A minibinder against a tick MD-2-related lipid-recognition protein

The starting design was a 94-residue minibinder that laid its second strand alongside a strand of the target, with its first helix resting on the neighbouring surface. The target was an MD-2-related lipid-recognition domain-containing protein from hard ticks (Ixodidae).

Target sequence: MRRYSITFLPLLLMSACGAQKLLTLEECKDEKSPGFKNVTISPCDKDPCVIKTGDKYNVTFYAEATDDADYLMVTTLDQQHTDTTNVQSAHSISCHFLDIPCNVTKGEVFRGSVTLRILSAFVPGNVTYELEVGNDKATFACGVTKLIVE

Starting binder: GGKMKRIKLSVLLKKKKAADKLVKQVLKFAKKNPNTAVTDISIQQDNGKYLVNITGIVNLEKFQEYMKKVLSGKTPKSVPKEDIVNKDWKVIEQ

Computed backbone of the complex, before any changes:
């Protein structure tokens, strides 16, 4: 029997809260960008996180600005390559559409969040998820992890 | 100038390398245009070819002009024209 005694406080438990999970991210393949300070995904109770296609997940991250910026973009890339499947999905979203600051100063640790939704074209198995934050001048953080589609 | 529009662009390509280049160029567009509400891009194999679907909210004039160059085959950054099987544009009404 699963035990969540998180709340008799009804404001958080079932409507907004699932378990949060700190993800382990590896360095992005093509660059020597800094890693994130941390990345969490909700709802999720394991790493690698198990995902149902079509469902929405909230990814929250902290990163350090390595330079001043007056806008930020979050870029995500989902990939799945198997003997029978070759599916890719990418998103690039401006701070104007996200819960993330548009202005940051060098050395500032800032928080952001982005929705993860794995398309139904992905099949059960491993999916590579890449997360990047920055702009056209600099990448402030990039990381890659694996998700499991069930 | 121009208005922000919800769009869909589908491009059928002969080679995976061409599809990857197209994705890369669309992501570059998004990074340079901070009012872009994003490109949702998928690549799927379709009978030995690669179908790239792109949706997003973009400045239509800027995106069309950019994509005209990317699909022209005339620069090193362009998708080779011989790899483009077909393409289809839609403006999706809001």
């Amino acid at each position: 029997m699963r035990r969540y005694s998180i709340t008799f406080l009804p404001l958080l438990l079932m409507s907004a809260c699932g378990a949060q999970k700190l993800l382990t991210l590896e360095e992005c393949k093509d660059e020597k960008s800094p890693g994130f300070k941390n990345v969490t995904i909700s709802p999720c109770d394991k790493d690698p996180c198990v995902i149902k296609t079509g469902d929405k997940y909230n990814v929250t991250f902290y990163a350090e600005a390595t330079d001043d910026a007056d806008y930020l973009m979050v870029t995500t890339l989902d990939q799945q390559h198997t003997d029978t499947t070759n599916v890719q999905s990418a998103h690039s979203i401006s701070c104007h559409f996200l819960d993330i600051p548009c202005n940051v100063t060098k050395g500032e640790v800032f928080r952001g969040s982005v929705t993860l939704r794995i398309l139904s074209a992905f099949v059960p198995g491993n999916v590579t998820y890449e997360l990047e934050v920055g702009n056209d001048k600099a990448t402030f953080a990039c990381g890659v992890t694996k998700l499991i589609v069930e | 100038g121009g208005k922000m529009k919800r769009i869909k662009l589908s491009v059928l390509l002969k080679k995976k390398k061409a599809a990857d280049k197209l994705v890369k160029q669309v992501l570059k567009f998004a990074k340079k245009n901070p009012n872009t509400a994003v490109t949702d891009i998928s690549i799927q194999q379709d009978n030995g070819k690669y179908l790239v679907n792109i949706t997003g909210i973009v400045n239509l004039e800027k995106f069309q002009e950019y994509m005209k160059k990317v699909l022209s085959g005339k620069t090193p950054k362009s998708v080779p024209k011989e790899d483009i099987v077909n393409k289809d544009w839609k403006v999706i009404e809001q």

Every structure and change in binding described here was computed, and none was measured.

In the starting model, binder I41 and I43 paired through backbone hydrogen bonds with target A90 and Q88, while binder D40 hydrogen-bonded to target S89 and H91. At one end of this pairing, binder A37 and V38 lay against target F97 and I93; at the other, binder Q45 and K16 met target N86. From the helix, L27 rested on target A90 and K31 formed a salt bridge with target E132. Each trial made substitutions in the incumbent, the best binder up to that point, and was judged against it.

Trial 1, Q45T, left the predicted stability of the complex about where it was. The glutamine had lain against target N86, which the shorter threonine only grazed. That side-chain contact apparently counted for little, and the starting design remained the incumbent.

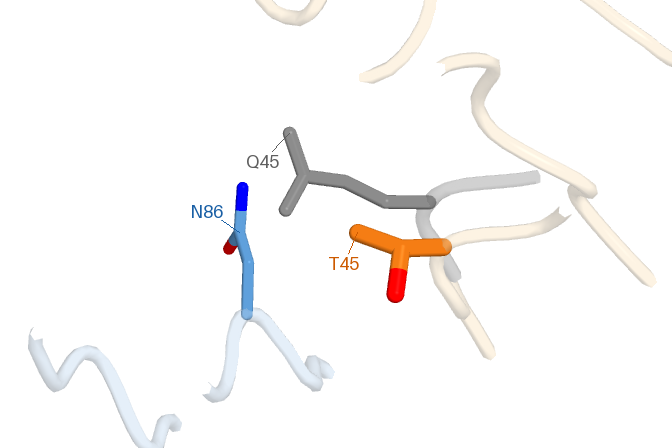
Q45T beside target N86, with the old side chain in gray, the new one in orange and the target in blue. Each close-up shows one of several predicted models, with close polar atoms joined by dashes; the description keeps to bonds found in a majority of the models.

In trial 2, A37W was predicted neither to stabilize nor to destabilize the complex appreciably. Alanine at this strand position touched target F97, and tryptophan reached I93 as well. Nearby, binder V38 gained a backbone pairing with target S92 and binder T39 a backbone hydrogen bond to target H91, but V38 came away from I93 and binder D40 lost its hydrogen bond to H91. The larger ring seems to have traded some contacts for others, and it was not kept.

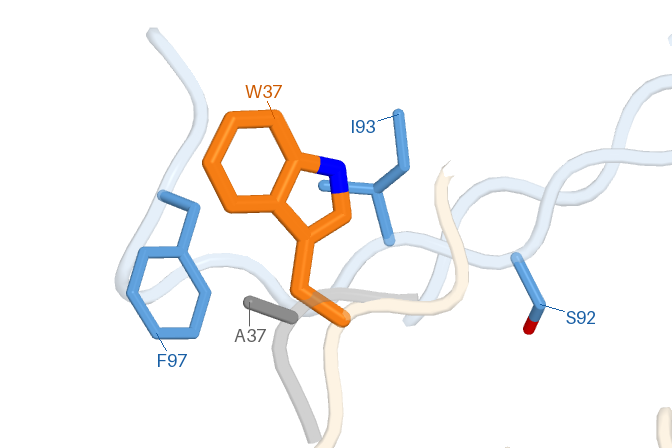
A37W with target S92, I93 and F97.

Trial 3 combined A37M/T39F, with no real change in predicted stability. Methionine, like tryptophan, extended the contact from target F97 to I93. Binder T39 had only skimmed target A90, H91 and S92; phenylalanine there made a backbone hydrogen bond to H91 but found no steady packing for its ring. Binder D40 also lost its bond to target S89. Added hydrophobic bulk brought no net benefit, and both substitutions were dropped.

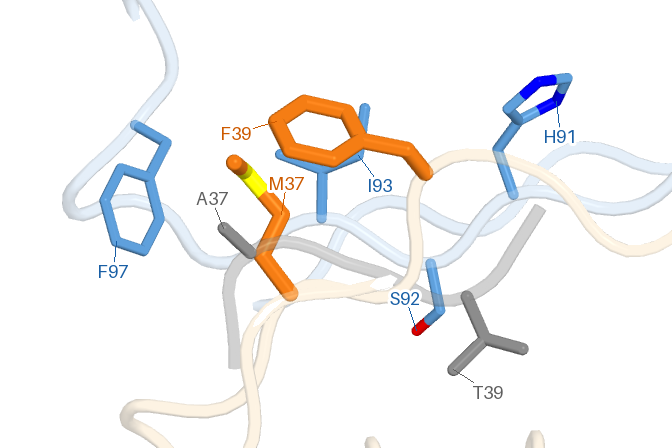
A37M/T39F with target H91, S92, I93 and F97.

V23R, in trial 4, was predicted to stabilize the complex greatly. From the first helix, valine had scarcely reached target Q88. Arginine hydrogen-bonded to it and lay against target L77 and A90. Its long aliphatic stem can cover nonpolar side chains while its tip donates hydrogen bonds, which plausibly suited this mixed patch. Binder L27 also picked up target T75, although binder D40 let go of target S89. This variant became the incumbent.

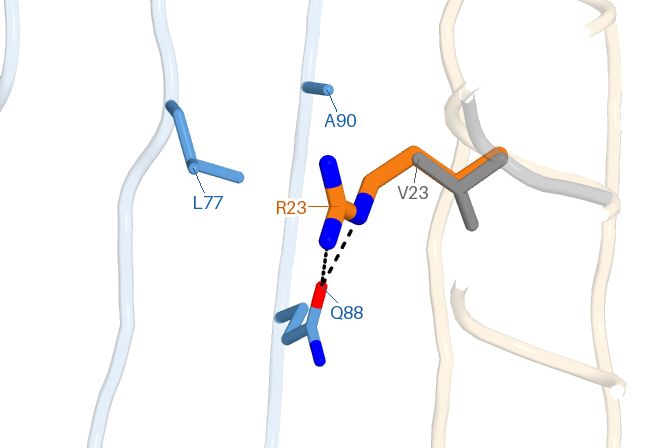
V23R with target L77, Q88 and A90.

Trial 5 introduced K31M/I84V, and the pair was predicted to destabilize the complex. Methionine on the first helix preserved the lysine's backbone hydrogen bond to target Y71 and its contact with D136, and added packing against target M73 and N135, but gave up the salt bridge to E132. Binder position 84, in a loop, had no lasting contact with the target in either form. The lost charge pair is a possible cause, but its effect cannot be separated from that of the loop substitution. The incumbent stood.

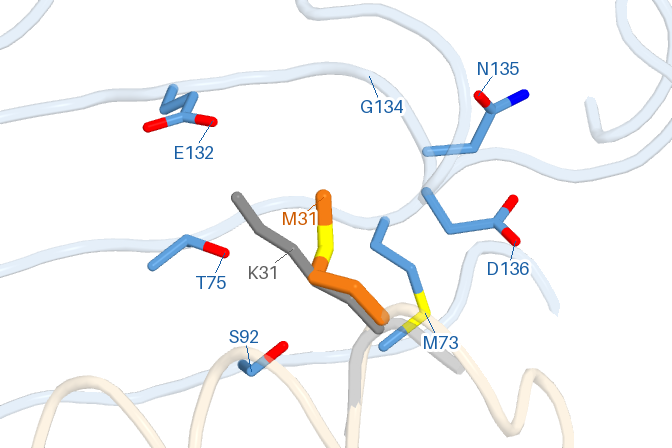
K31M with target M73, T75, S92, E132, G134, N135 and D136.

With P80D in trial 6, predicted stability was essentially unchanged. Neither proline nor aspartate in this binder loop engaged the target, so the new charge had no evident partner across the interface. The proline stayed.

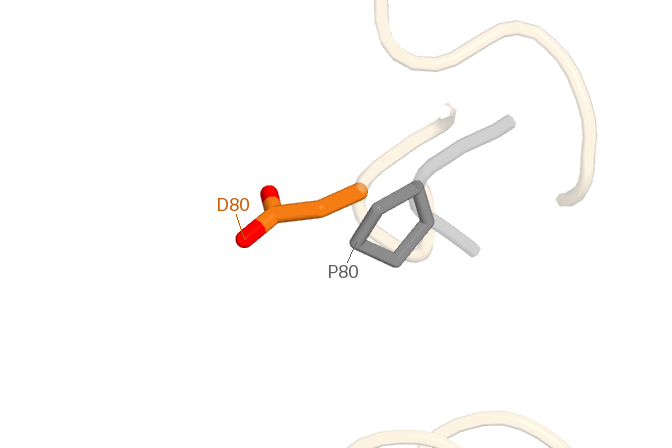
P80D, with no target residue near enough to be drawn.

Trial 7, K31M/Q64E, was predicted to destabilize the complex severely. Methionine again exchanged the salt bridge to target E132 for packing against M73 and N135. Binder position 64, on the second helix, made no steady contact as glutamine or glutamate. The contacts therefore do not explain why the loss was larger than in trial 5. The incumbent still carried V23R alone.

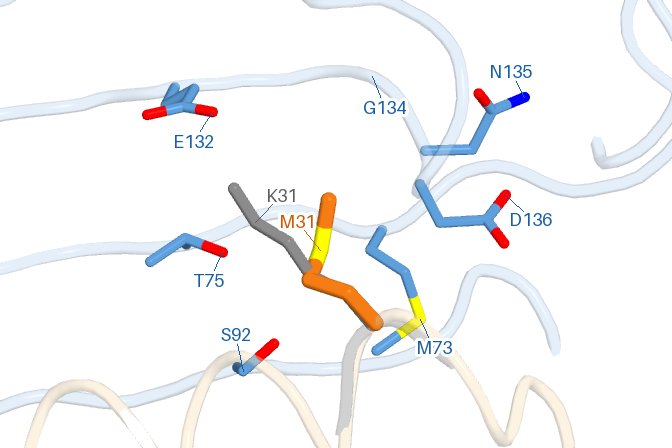
K31M among target M73, T75, S92, E132, G134, N135 and D136.

In trial 8, D40V was predicted to stabilize the complex by a wide margin. Aspartate had rested against target H91 and hydrogen-bonded to it, whereas valine paired backbone to backbone with target A90, the partner of binder I41 in the starting design. Binder T39 lost its backbone pairing with target S92. In the preceding loop, the backbone hydrogen bond to target S94 passed from binder P34 to N35, which also packed against and hydrogen-bonded to target H96. Binder L27 came off target T75.

Together these changes suggest that the strand had slipped by one residue along the target. Valine is branched at its beta carbon and favors an extended backbone much more than aspartate does, so the gain may have come from a better strand pairing more than from any contact of the side chain itself. The incumbent now carried V23R/D40V.

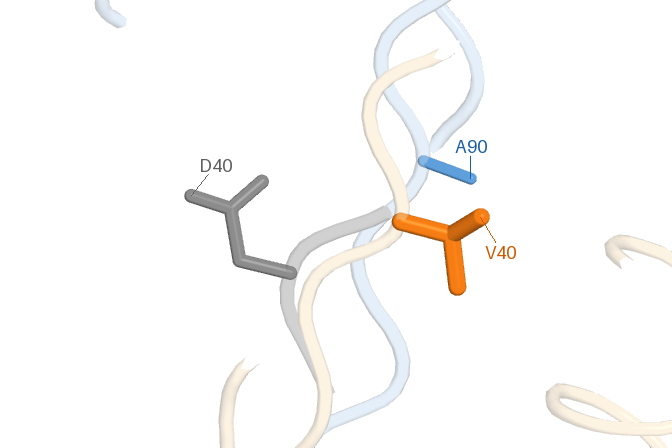
D40V with target A90, the old binder laid onto the new pose.

S42T, in trial 9, made little difference to predicted stability. Serine and threonine formed the same backbone pairing with target Q88, while binder D20 lost its hydrogen bond to that residue. Another beta-branched side chain seemingly added little where the strand was already paired, and serine was retained.

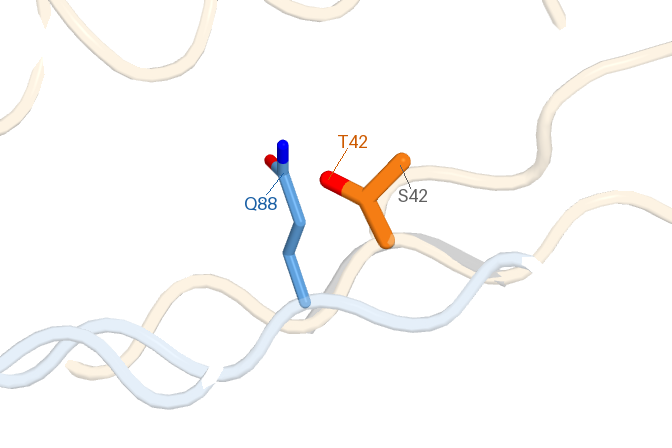
S42T with target Q88.

Trial 10 made R23V/N35G, and the complex was predicted to be about as stable as the incumbent's. Valine gave up the arginine's packing on target L77 and its hydrogen bond to Q88, only brushing Q88 and A90. Glycine kept the loop's backbone bond to target S94 but lost the contacts with H96. Elsewhere, binder L27 regained target T75, binder T36 made a backbone hydrogen bond to S94, and binder Q44 hydrogen-bonded to target N86. These gains may have offset the losses. Neither substitution was carried forward.

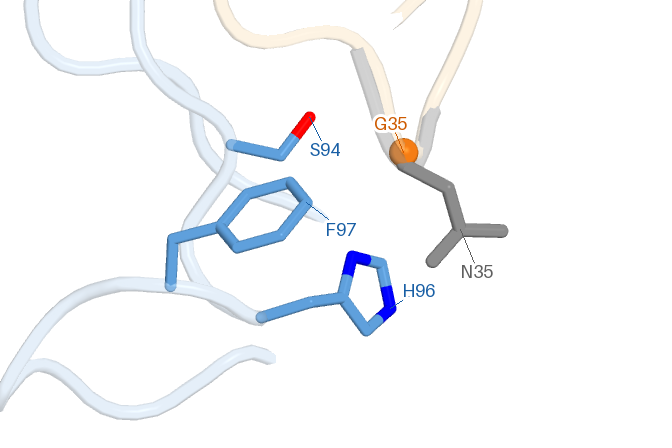
N35G with target S94, H96 and F97.

In trial 11, R23V/V40I also came out level in predicted stability. Position 23 again fell back to glancing contact with target Q88 and A90, while isoleucine preserved the backbone pairing with A90 and added packing against it. Either that packing made up for the arginine, or the arginine mattered less once the strand had shifted; the paired substitutions cannot distinguish these readings. The incumbent was unchanged.

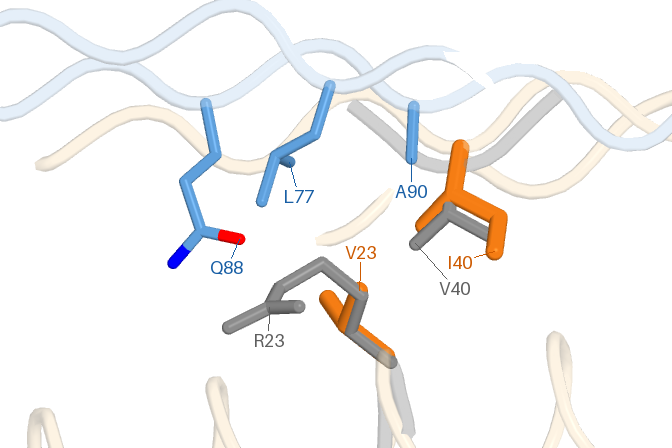
R23V/V40I with target L77, Q88 and A90.

Trial 12, L27V, was predicted to be roughly neutral for the complex. Leucine on the first helix had rested on target A90, whereas valine met target L77 and Q88, with the binder in a different pose. The new contacts probably reflected that repositioning, since valine has the shorter reach. Leucine was kept.

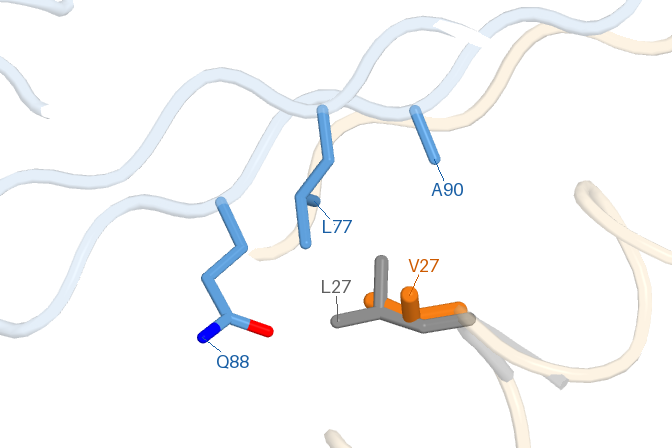
L27V with target L77, Q88 and A90, the old binder laid onto the new pose.

R23G, in trial 13, produced no appreciable shift in predicted stability. Glycine lost the arginine's contacts with target L77, Q88 and A90 and made no steady ones of its own, and the binder again sat differently. Taken with trials 10 and 11, this suggests that the arginine, so valuable alongside D40, was dispensable once position 40 was beta-branched, although the altered pose complicates the comparison. R23 remained in the incumbent.

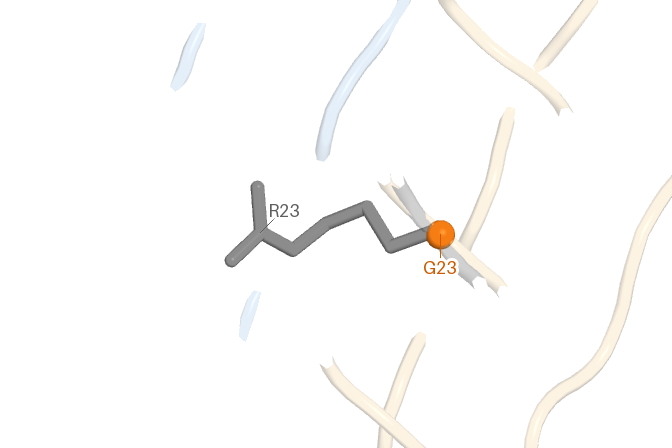
R23G, the old binder laid onto the new pose, with no target residue near enough to be drawn.

Trial 14 introduced K16L, which was predicted to destabilize the complex sharply. Lysine on the first helix had lain against target N86; with leucine, the binder could not be placed reliably on the target, so there were no trustworthy new contacts to interpret. A flexible side chain with a charged tip may suit this polar spot better than a branched hydrocarbon, but that is conjecture. The substitution was discarded.

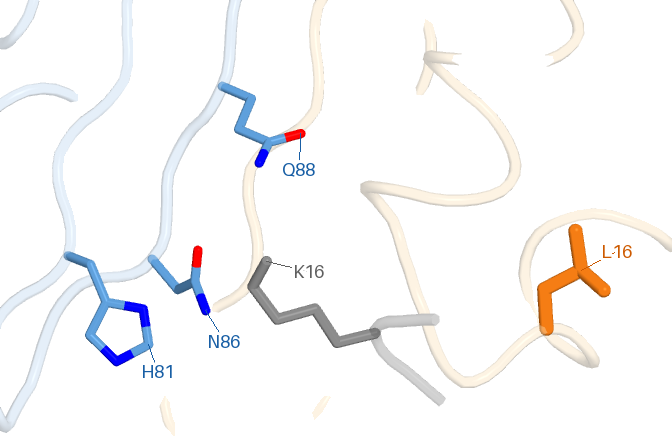
K16L with target H81, N86 and Q88, the variant laid onto the earlier design's pose.

In trial 15, S10P/K31M was predicted to stabilize the complex. Binder position 10, in the first strand, had no steady target contact as serine or proline. Methionine behaved as before, keeping target Y71 and D136, losing the salt bridge to E132, and gaining M73 and N135. The same exchange had accompanied losses in trials 5 and 7, so these contacts alone cannot explain the outcome. The proline may have acted through the binder's own conformation, or methionine may have fitted better after D40V; neither substitution was tried alone. Both entered the incumbent.

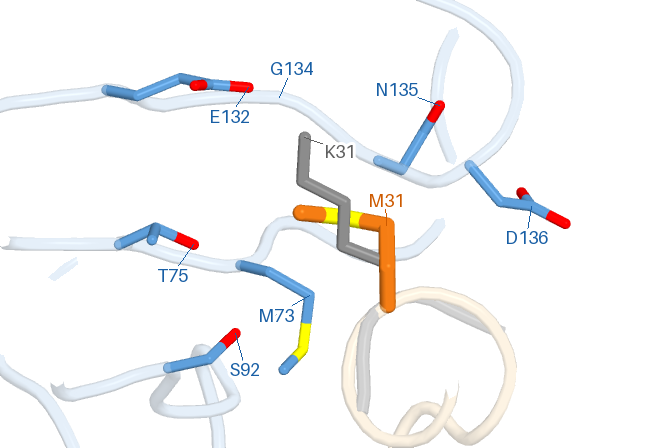
K31M beside target M73, T75, S92, E132, G134, N135 and D136.

The best design overall thus carried S10P/V23R/K31M/D40V. Its complex was predicted to be far more stable than the starting one, and its interface was modelled with confidence.

Final binder: GGKMKRIKLPVLLKKKKAADKLRKQVLKFAMKNPNTAVTVISIQQDNGKYLVNITGIVNLEKFQEYMKKVLSGKTPKSVPKEDIVNKDWKVIEQ

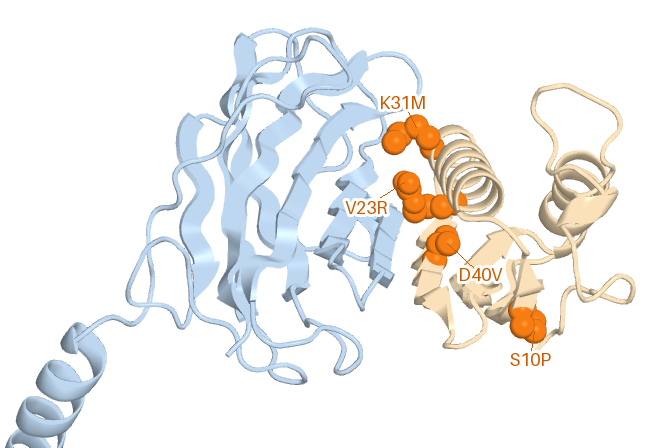
The whole final complex, with the target in pale blue, the binder in pale orange and the side chains that differ from the start as orange spheres.

Against this target, the predictions favor a binder that pairs a strand along the target's, with binder T36, V38, V40, S42 and Q44 bonded through the backbone to target S94, S92, A90, Q88 and N86, respectively. At position 40 they prefer a strand-forming residue to aspartate: valine, or possibly isoleucine. Nonpolar side chains flank the pairing in the final model, with binder A37 on target I93 and F97, binder I57 on F97, and binder I41 and I43 on target L119 and A121. Polar contacts come from binder N35 and T39 to target H96 and H91, and from binder D20 to target Q88. Extra bulk at binder positions 37 and 39 offered nothing in the starting design.

On the helix, the predictions favor keeping lysine at 16, beside target N86, and avoiding leucine there. Arginine at 23 suits the patch formed by target L77, Q88 and A90, though it appears optional in the later strand arrangement, and position 27 accepts leucine or valine. Methionine at 31, against target M73, N135 and D136, is favored only together with S10P in the design carrying V40; outside that setting, the predictions give no support for surrendering the lysine's salt bridge to target E132.